# Nanobody mutations at the interface with a LytTR family regulator

The target, a LytTR family transcriptional regulator from Butyrivibrio sp., had this sequence: MITFPFVGGERGIEPENIIYVQTDRRLNVFHVSEGEKEVQYRLYKKLDEIEGTLLPYGFVRCHRSYLINLRYVAKVSNYLLTLKTGEAFTIPRARYKWVKEQYVSWKNVDDTHSVLSGEWSGFE

The starting binder was a 126-residue nanobody: QVQLVESGGGPVEAGGSLRLSCAASGRTFSIYYMAWFRQAPGKEREFLSVLDWDDDTPSIADSVKGRFTMSRDPAKITVYLQMNGLKPEDTAVYYCAANTSSPFGVVNSPKSYDDWGQGTQVTVSS

Co-folded model of the target and the binder:
Amino acid sequence: MITFPFVGGERGIEPENIIYVQTDRRLNVFHVSEGEKEVQYRLYKKLDEIEGTLLPYGFVRCHRSYLINLRYVAKVSNYLLTLKTGEAFTIPRARYKWVKEQYVSWKNVDDTHSVLSGEWSGFE
Amino acid sequence: QVQLVESGGGPVEAGGSLRLSCAASGRTFSIYYMAWFRQAPGKEREFLSVLDWDDDTPSIADSVKGRFTMSRDPAKITVYLQMNGLKPEDTAVYYCAANTSSPFGVVNSPKSYDDWGQGTQVTVSS
Repeated sequence: MITFPFVGGERGIEPENIIYVQTDRRLNVFHVSEGEKEVQYRLYKKLDEIEGTLLPYGFVRCHRSYLINLRYVAKVSNYLLTLKTGEAFTIPRARYKWVKEQYVSWKNVDDTHSVLSGEWSGFE
Repeated sequence: QVQLVESGGGPVEAGGSLRLSCAASGRTFSIYYMAWFRQAPGKEREFLSVLDWDDDTPSIADSVKGRFTMSRDPAKITVYLQMNGLKPEDTAVYYCAANTSSPFGVVNSPKSYDDWGQGTQVTVSS
């Protein structure tokens, strides 16, 4: 559980429930899985500071404006990152190889400890 | 507001190739990314490809990877969809779309796009 000073009140969130963080300037929108719904929370902070807090929990900065939780990624292929829910995001050319390496590394660790790991099919 | 005009569609034999063009006009300085979608009769619009205007690297959907490629002309506000190895299931109206609202977001949802062309028909005969 990590406590964030969200707009509207401080709240503790389990990092595993944070799907991704999207920034618009200094306003960060946390997309959080809560039960059967996705809920949004807002936080004014530099994304670099949020990144530092979330990196130990399997997040990747695939774009200057996104932090993505690798737990929710289904595929990294063709300069796209696709979530298990089907949503897709572009990965800049300069970051693509590095993001793909982070995803492969995450999958290898996850595969050794999880029966929920899918086939490796998004590598190109 | 951006106006988009697709061209280059038409009938083609299976295994053939087509190159679609989408010319943008109006407030083109506000474009963050452009995409190609297609819609077969009775189906939802299917995401095919997107190009981020800052990065100039196109992304392509798995369903058409290896057959379709997206590019743009750096001197014009025009994007292209090169379609090779066409199959009857590629028969659809092909749409160009532009996002002018935000430099980032979910790129494979039609809801992320503010401006759409009227579409160009591609018909692939067996």

The site lay mainly on target strands and adjoining loops. The binder's CDR2 met target Arg64, Tyr79, Pro92 and Arg93, while its framework reached target Lys75, Asn78 and Leu80. CDR3 lay against target Gln22, Tyr66 and the stretch from Gly86 to Thr90.

All structures were modelled, so every effect on binding described here is a prediction rather than a measurement. Numbering is sequential along each chain and follows no antibody scheme. Each trial mutated the template, the best binder up to that point, and was compared with it.

## The loops on either side of target Thr90

Trial 1 changed Val50 to Glu and Phe104 to Tyr, and computed binding fell sharply. Glu50 packed on target Thr90, which valine had only grazed, but Tyr104 gave up the phenylalanine's packing on target Gln22, Thr23, Asp24, Ser65 and Tyr66. Binder Ser59 also lost its hydrogen bond to the target Tyr79 backbone. A partly buried charge or the added hydroxyl could have been responsible.

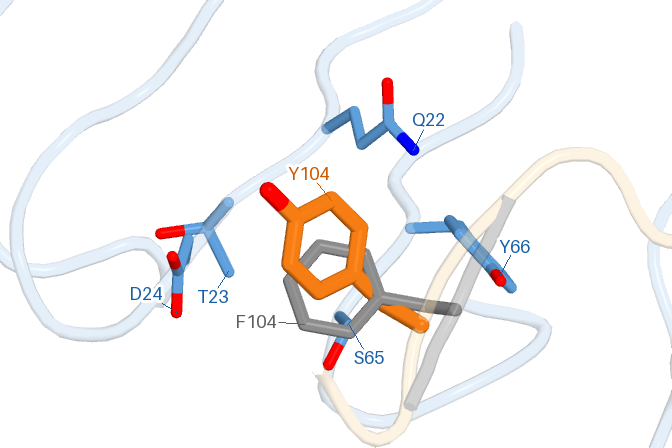
Phe104 to Tyr near target Gln22, Asp24 and Tyr66, with the old side chain gray, the new one orange and target residues blue. Each close-up shows one of several predicted models, with close polar atoms joined by dashes; the description keeps to bonds found in a majority of the models.

In trial 2, Asp52 to Lys and Asp56 to Tyr left the modelled interaction much weaker, with no reliable binding pose. Asp52 had lightly touched target His63 and Thr90, and Asp56 had brushed target Arg93. Losing negative charge and adding bulk near that arginine may have been unfavorable, but the two mutations could not be separated.

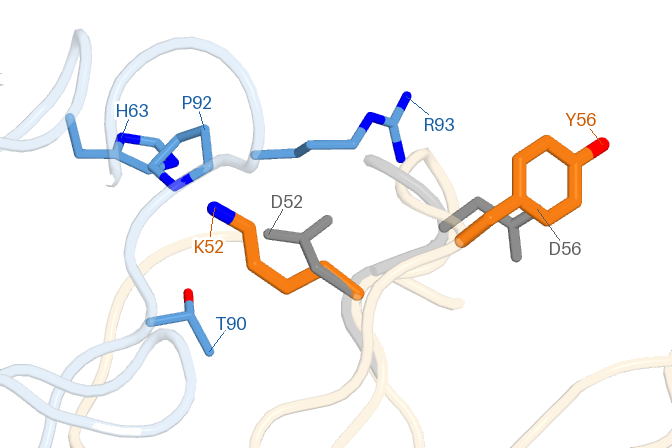
Asp52 to Lys and Asp56 to Tyr, laid onto the earlier pose, with target His63, Thr90, Pro92 and Arg93.

## CDR2 along target Tyr79 and Leu80

Pro58 to Ala, in trial 3, left computed binding about the same. Both residues made only glancing contact around target Asn78 and Tyr79, although binder Thr57 gained a hydrogen bond to the target Arg93 backbone. The proline ring appeared dispensable, but the template was kept unchanged.

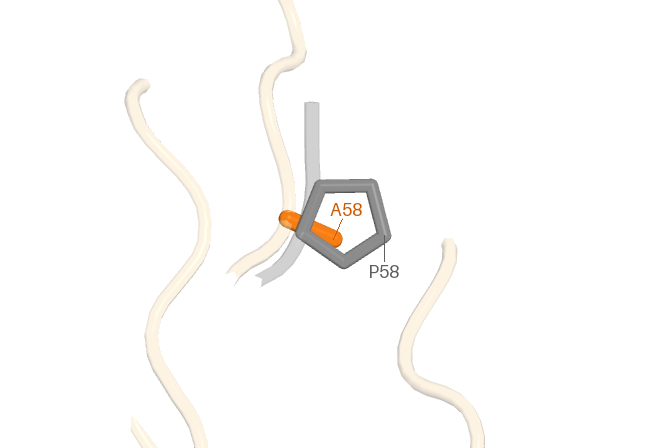
Pro58 to Ala, with no target residue close enough to be drawn.

Trial 4 combined Asp56 to Glu with Ser59 to Tyr, and computed binding dropped steeply. The complex could not be modelled with confidence. Ser59 had packed on target Tyr79 and Leu80 and hydrogen-bonded to the Tyr79 backbone. Crowding by a ring there seemed a likelier cause than lengthening the peripheral acid at 56.

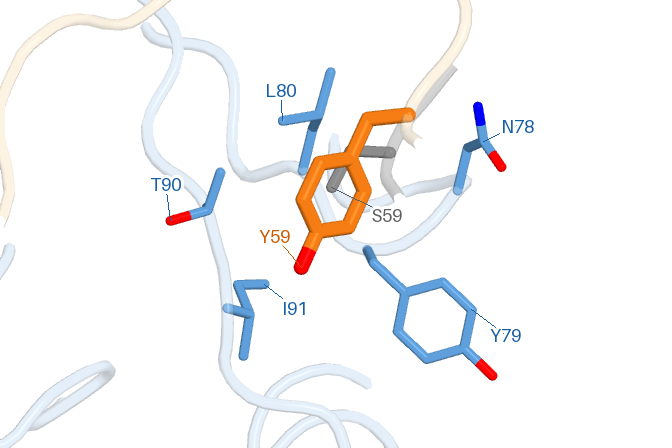
Ser59 to Tyr beside target Asn78, Tyr79, Leu80 and Thr90.

With Ser59 to Asn alone, trial 5 gave a far weaker modelled interaction and no dependable pose. Asparagine can form hydrogen bonds as serine does, but it is larger. This suggested that space against target Tyr79 and Leu80 was very limited.

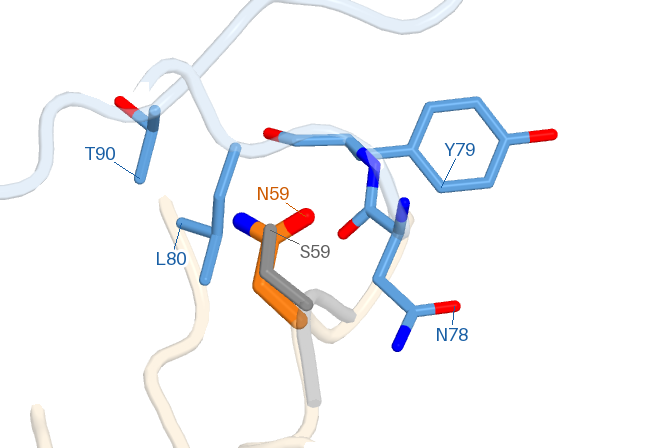
Ser59 to Asn beside target Asn78, Tyr79, Leu80 and Thr90.

Trial 6 changed Val50 to Leu, and computed binding went down sharply, leaving the binder's placement uncertain. Valine had made only marginal contact with target Leu80 and Thr90. Leucine preserved its hydrophobic character, so greater length or different branching was the probable problem, which also fitted the result with glutamate.

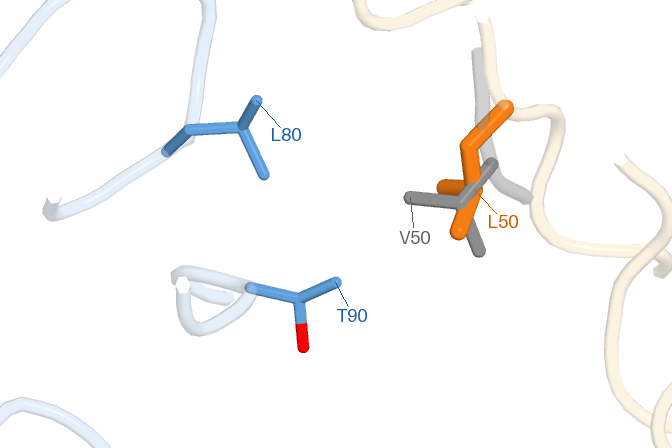
Val50 to Leu facing target Leu80 and Thr90.

Ser59 to His and Gly105 to Ser, paired in trial 7, greatly weakened the modelled interaction. No convincing pose emerged. Histidine was another large replacement against target Tyr79 and Leu80 and might alone have explained the loss. The effect of serine at 105, where the glycine backbone had hydrogen-bonded to target Tyr66, remained unknown.

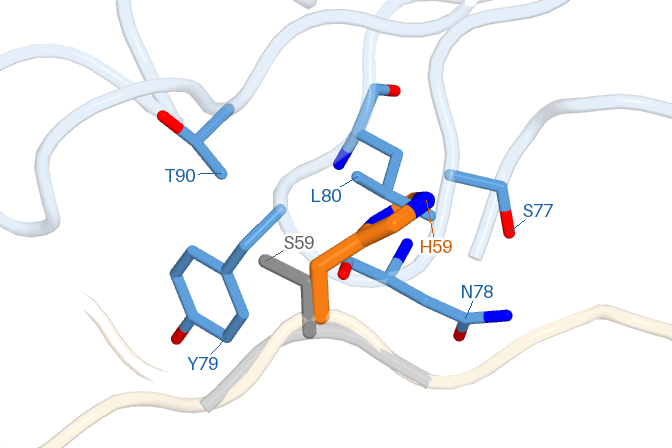
Ser59 to His, laid onto the earlier pose, with target Asn78, Tyr79, Leu80 and Thr90.

Trial 8 changed Thr57 to Trp, and computed binding went up. Threonine had packed on target Tyr79 and Arg93 and hydrogen-bonded to the arginine. Tryptophan kept the packing without that bond. Its broad indole ring suits both an aromatic neighbor and arginine's flat, charged end, which probably more than repaid the loss. Trp57 entered the template.

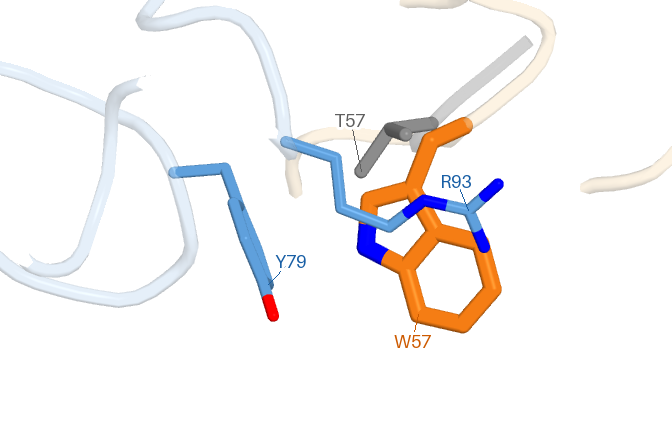
Thr57 to Trp with target Tyr79 and Arg93.

## The patches at target Gln22 and Arg93

In trial 9, Asp55 to Phe with Phe104 to His made little difference to computed binding. Phe55 still packed on target Pro92 but lacked the aspartate's hydrogen bond to the target Arg93 backbone. His104 traded broad packing for a hydrogen bond from its backbone to target Gln22. Both positions may have been tolerant, or the effects may have cancelled. Neither mutation was kept.

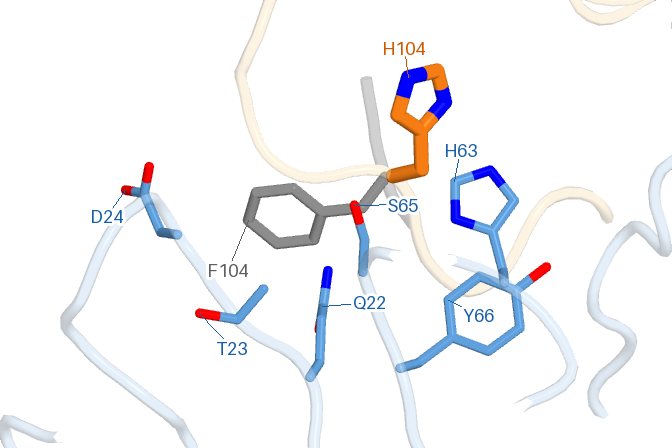
Phe104 to His near target Gln22, Asp24, His63 and Tyr66.

The modelled interaction was essentially unchanged by Pro103 to Gly in trial 10. Neither residue held a lasting contact with the target, and the added flexibility in CDR3 had no apparent cost. The template retained proline.

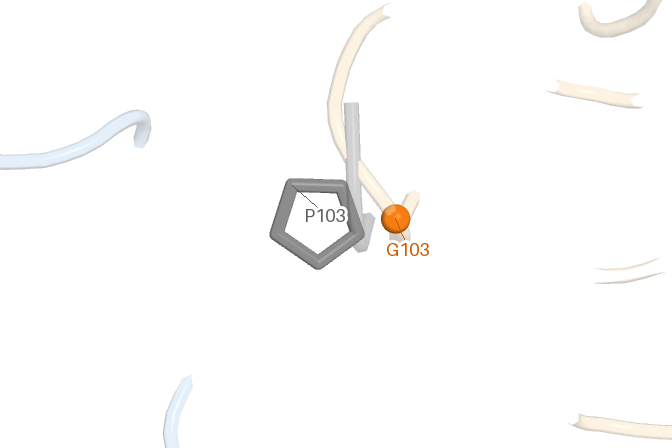
Pro103 to Gly, with no target residue near enough to be shown.

Trial 11 introduced Trp57 to Tyr and Pro58 to Ile, and computed binding was much lower, with no trustworthy pose. The smaller ring may have covered target Tyr79 and Arg93 less well. Alternatively, a bulky, branched residue at 58, previously at the fringe of target Tyr79, may have distorted the loop.

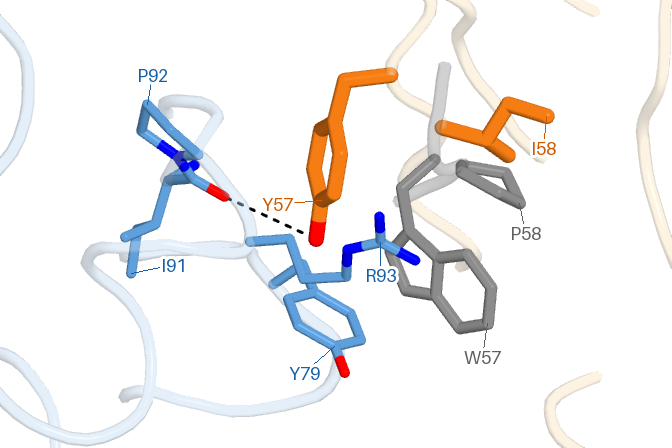
Trp57 to Tyr and Pro58 to Ile near target Tyr79, Pro92 and Arg93.

Trp57 to Ile and Asn108 to Ala, in trial 12, made the modelled interaction far weaker. The pose was again unresolved. Isoleucine offered no ring to target Tyr79 and Arg93, and alanine could not reproduce the asparagine's hydrogen bonds to the backbone of target Gly86 and Ala88. Either loss could have mattered.

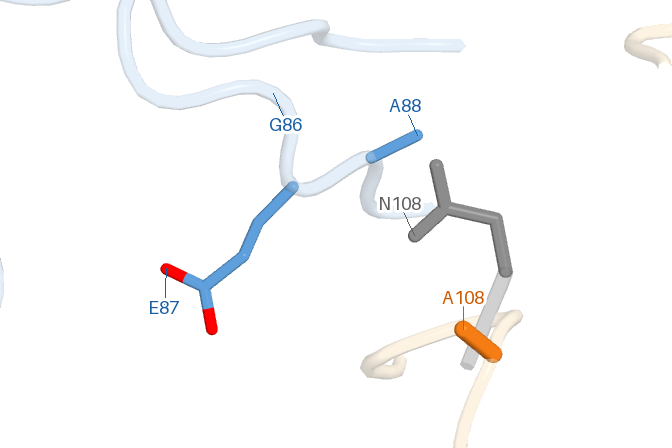
Asn108 to Ala beside target Gly86, Glu87 and Ala88.

Trial 13 paired Asp52 to Tyr with Phe104 to Leu, and computed binding declined steeply. Tyr52 packed on target Thr90, but Leu104 kept only the packing on target Asp24 and Ser65, and binder Asp55 lost its hydrogen bond to target Arg93. Bulk at 52 may have displaced CDR2, though the missing ring at 104 could also have contributed.

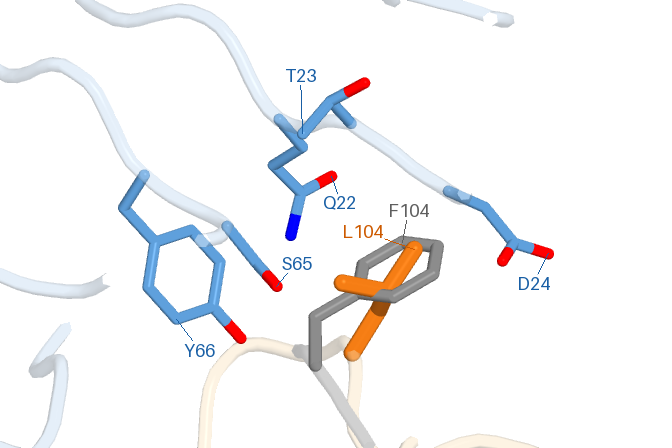
Phe104 to Leu near target Gln22, Asp24, Ser65 and Tyr66.

In trial 14, Asp55 to Tyr and Trp57 to Leu produced a much weaker modelled interaction. Tyr55 stayed on target Pro92 without the hydrogen bond to target Arg93, while Leu57 still packed on target Tyr79 and Arg93. Binder Ser59 stopped packing on Tyr79 and bonded to the target Asn78 backbone. Since phenylalanine at 55 had been tolerated in another pairing, loss of the indole was the likelier, though unproven, cause.

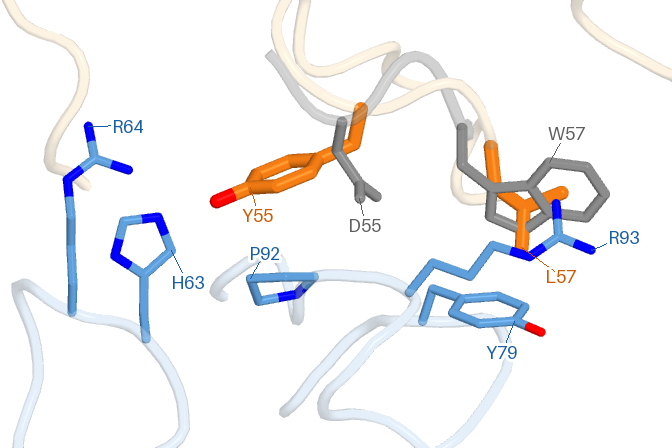
Asp55 to Tyr and Trp57 to Leu with target Arg64, Tyr79, Pro92 and Arg93.

## CDR2 and CDR3 over target Tyr66, Tyr79 and Thr90

Trial 15 combined Ser59 to Gly with Pro103 to Gly, and the modelled interaction got stronger. Gly59 gave up serine's hydrogen bond and packing, only skimming target Asn78, Tyr79 and Leu80. Gly103 brushed target Tyr66, and binder Val50 now packed on target Thr90. Gly103 alone had been neutral, which pointed to position 59, where removing the side chain may have let the surfaces settle closer. Both glycines were carried forward.

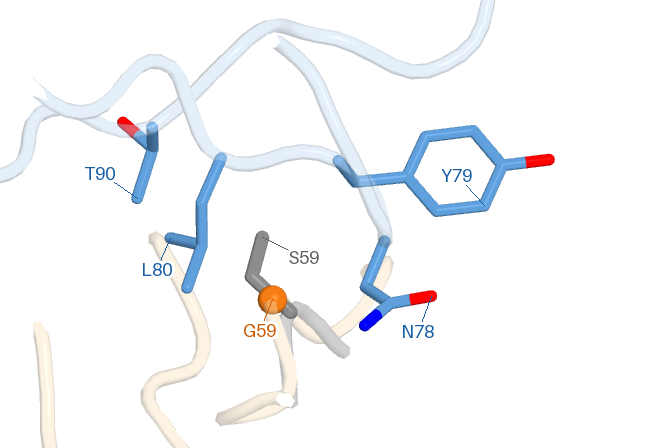
Ser59 to Gly beside target Asn78, Tyr79, Leu80 and Thr90.

Computed binding held about level with Asn99 to Gln in trial 16. Neither CDR3 residue engaged the target consistently. Binder Tyr33 gained packing on target Thr90, as did binder Asp55 on target Arg93, but without a clear predicted benefit. Asn99 stayed in the template.

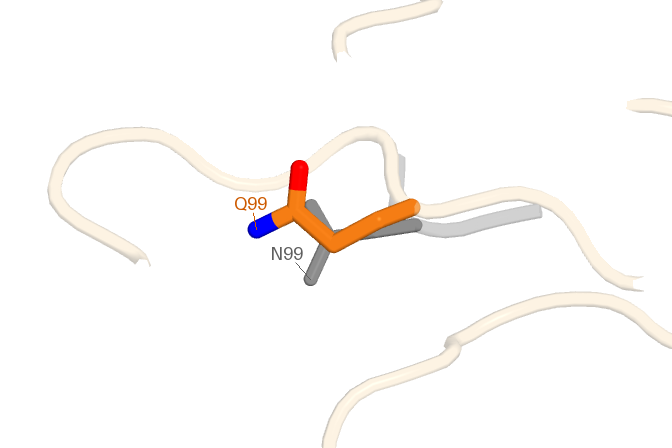
Asn99 to Gln, with no target residue within drawing range.

Gly105 to Pro, in trial 17, raised computed binding. The glycine backbone had hydrogen-bonded to target Tyr66, whereas proline packed on target Gln22, Tyr66 and Phe89. Its nonpolar ring suited that partly aromatic patch and may also have stiffened the loop. This apparently outweighed losing the hydrogen bond and binder Phe104's packing on target Asp24. Pro105 joined the template.

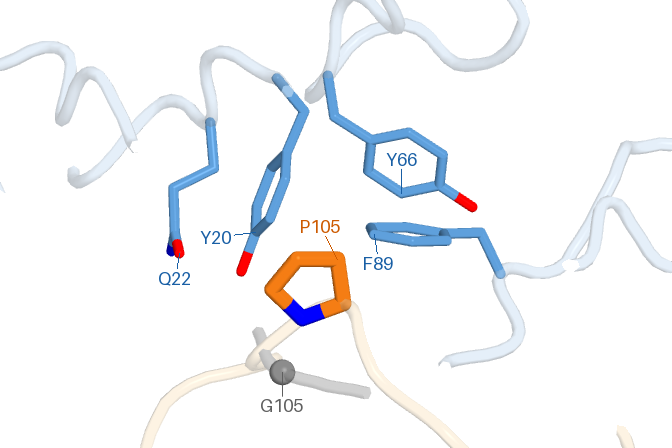
Gly105 to Pro among target Tyr20, Gln22, Tyr66 and Phe89.

Trial 18 changed Gly59 to Ser, and the modelled interaction got weaker. Serine recovered its hydrogen bond to the target Tyr79 backbone and its packing on target Tyr79 and Leu80, so the restored contacts did not explain the decline. The result isolated a benefit from glycine and suggested that even serine crowded this spot. The template kept Gly59.

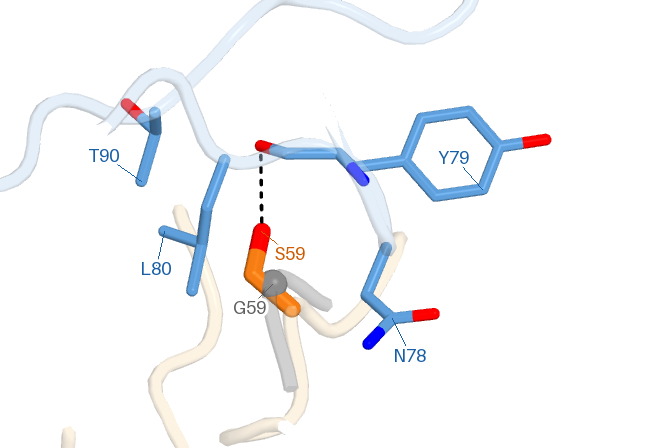
Gly59 to Ser beside target Asn78, Tyr79, Leu80 and Thr90.

## The complex as a whole

The best design came from trial 17 and carried Thr57 to Trp, Ser59 to Gly, Pro103 to Gly and Gly105 to Pro. Its computed binding was far stronger than that of the starting nanobody, and its interface was modelled with confidence.

Its sequence was: QVQLVESGGGPVEAGGSLRLSCAASGRTFSIYYMAWFRQAPGKEREFLSVLDWDDDWPGIADSVKGRFTMSRDPAKITVYLQMNGLKPEDTAVYYCAANTSSGFPVVNSPKSYDDWGQGTQVTVSS

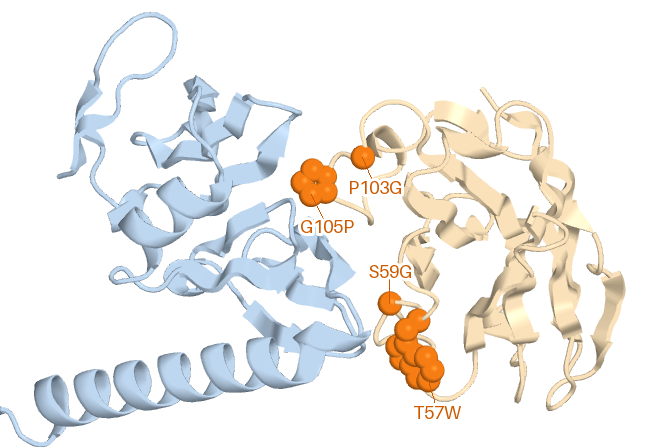
The whole final complex, with the target pale blue, the binder pale orange and side chains that differ from the start as orange spheres.

The predictions favored a broad aromatic side chain, tryptophan, at binder position 57 against target Tyr79 and Arg93. They favored glycine at 59 beside target Tyr79 and Leu80, and proline at 105 against target Gln22, Tyr66 and Phe89. Binder positions 99 and 103 appeared tolerant of the changes tried.

The rest of the modelled interface rested on residues kept from the start, most never mutated alone. Binder Asp54 and Asp62 formed salt bridges with target Arg64 and Lys75, while binder Ile60, Asp62 and Lys65 hydrogen-bonded to target Asn78. Binder Asp55 met target Pro92 and Arg93, Phe47 covered target Leu80, and Phe104 lay on target Gln22. The nonpolar Val106 and Val107 of the binder packed along target Glu87 to Thr90, with Val107 and Asn108 hydrogen-bonding to the target backbone.

The predictions argued most clearly against enlarging binder position 59 or lengthening Val50. Replacing Asp52, Asp56, Trp57 or Asn108 also accompanied large predicted losses, though only in paired mutations. Overall, they favored close shape fit, even at the cost of individual hydrogen bonds.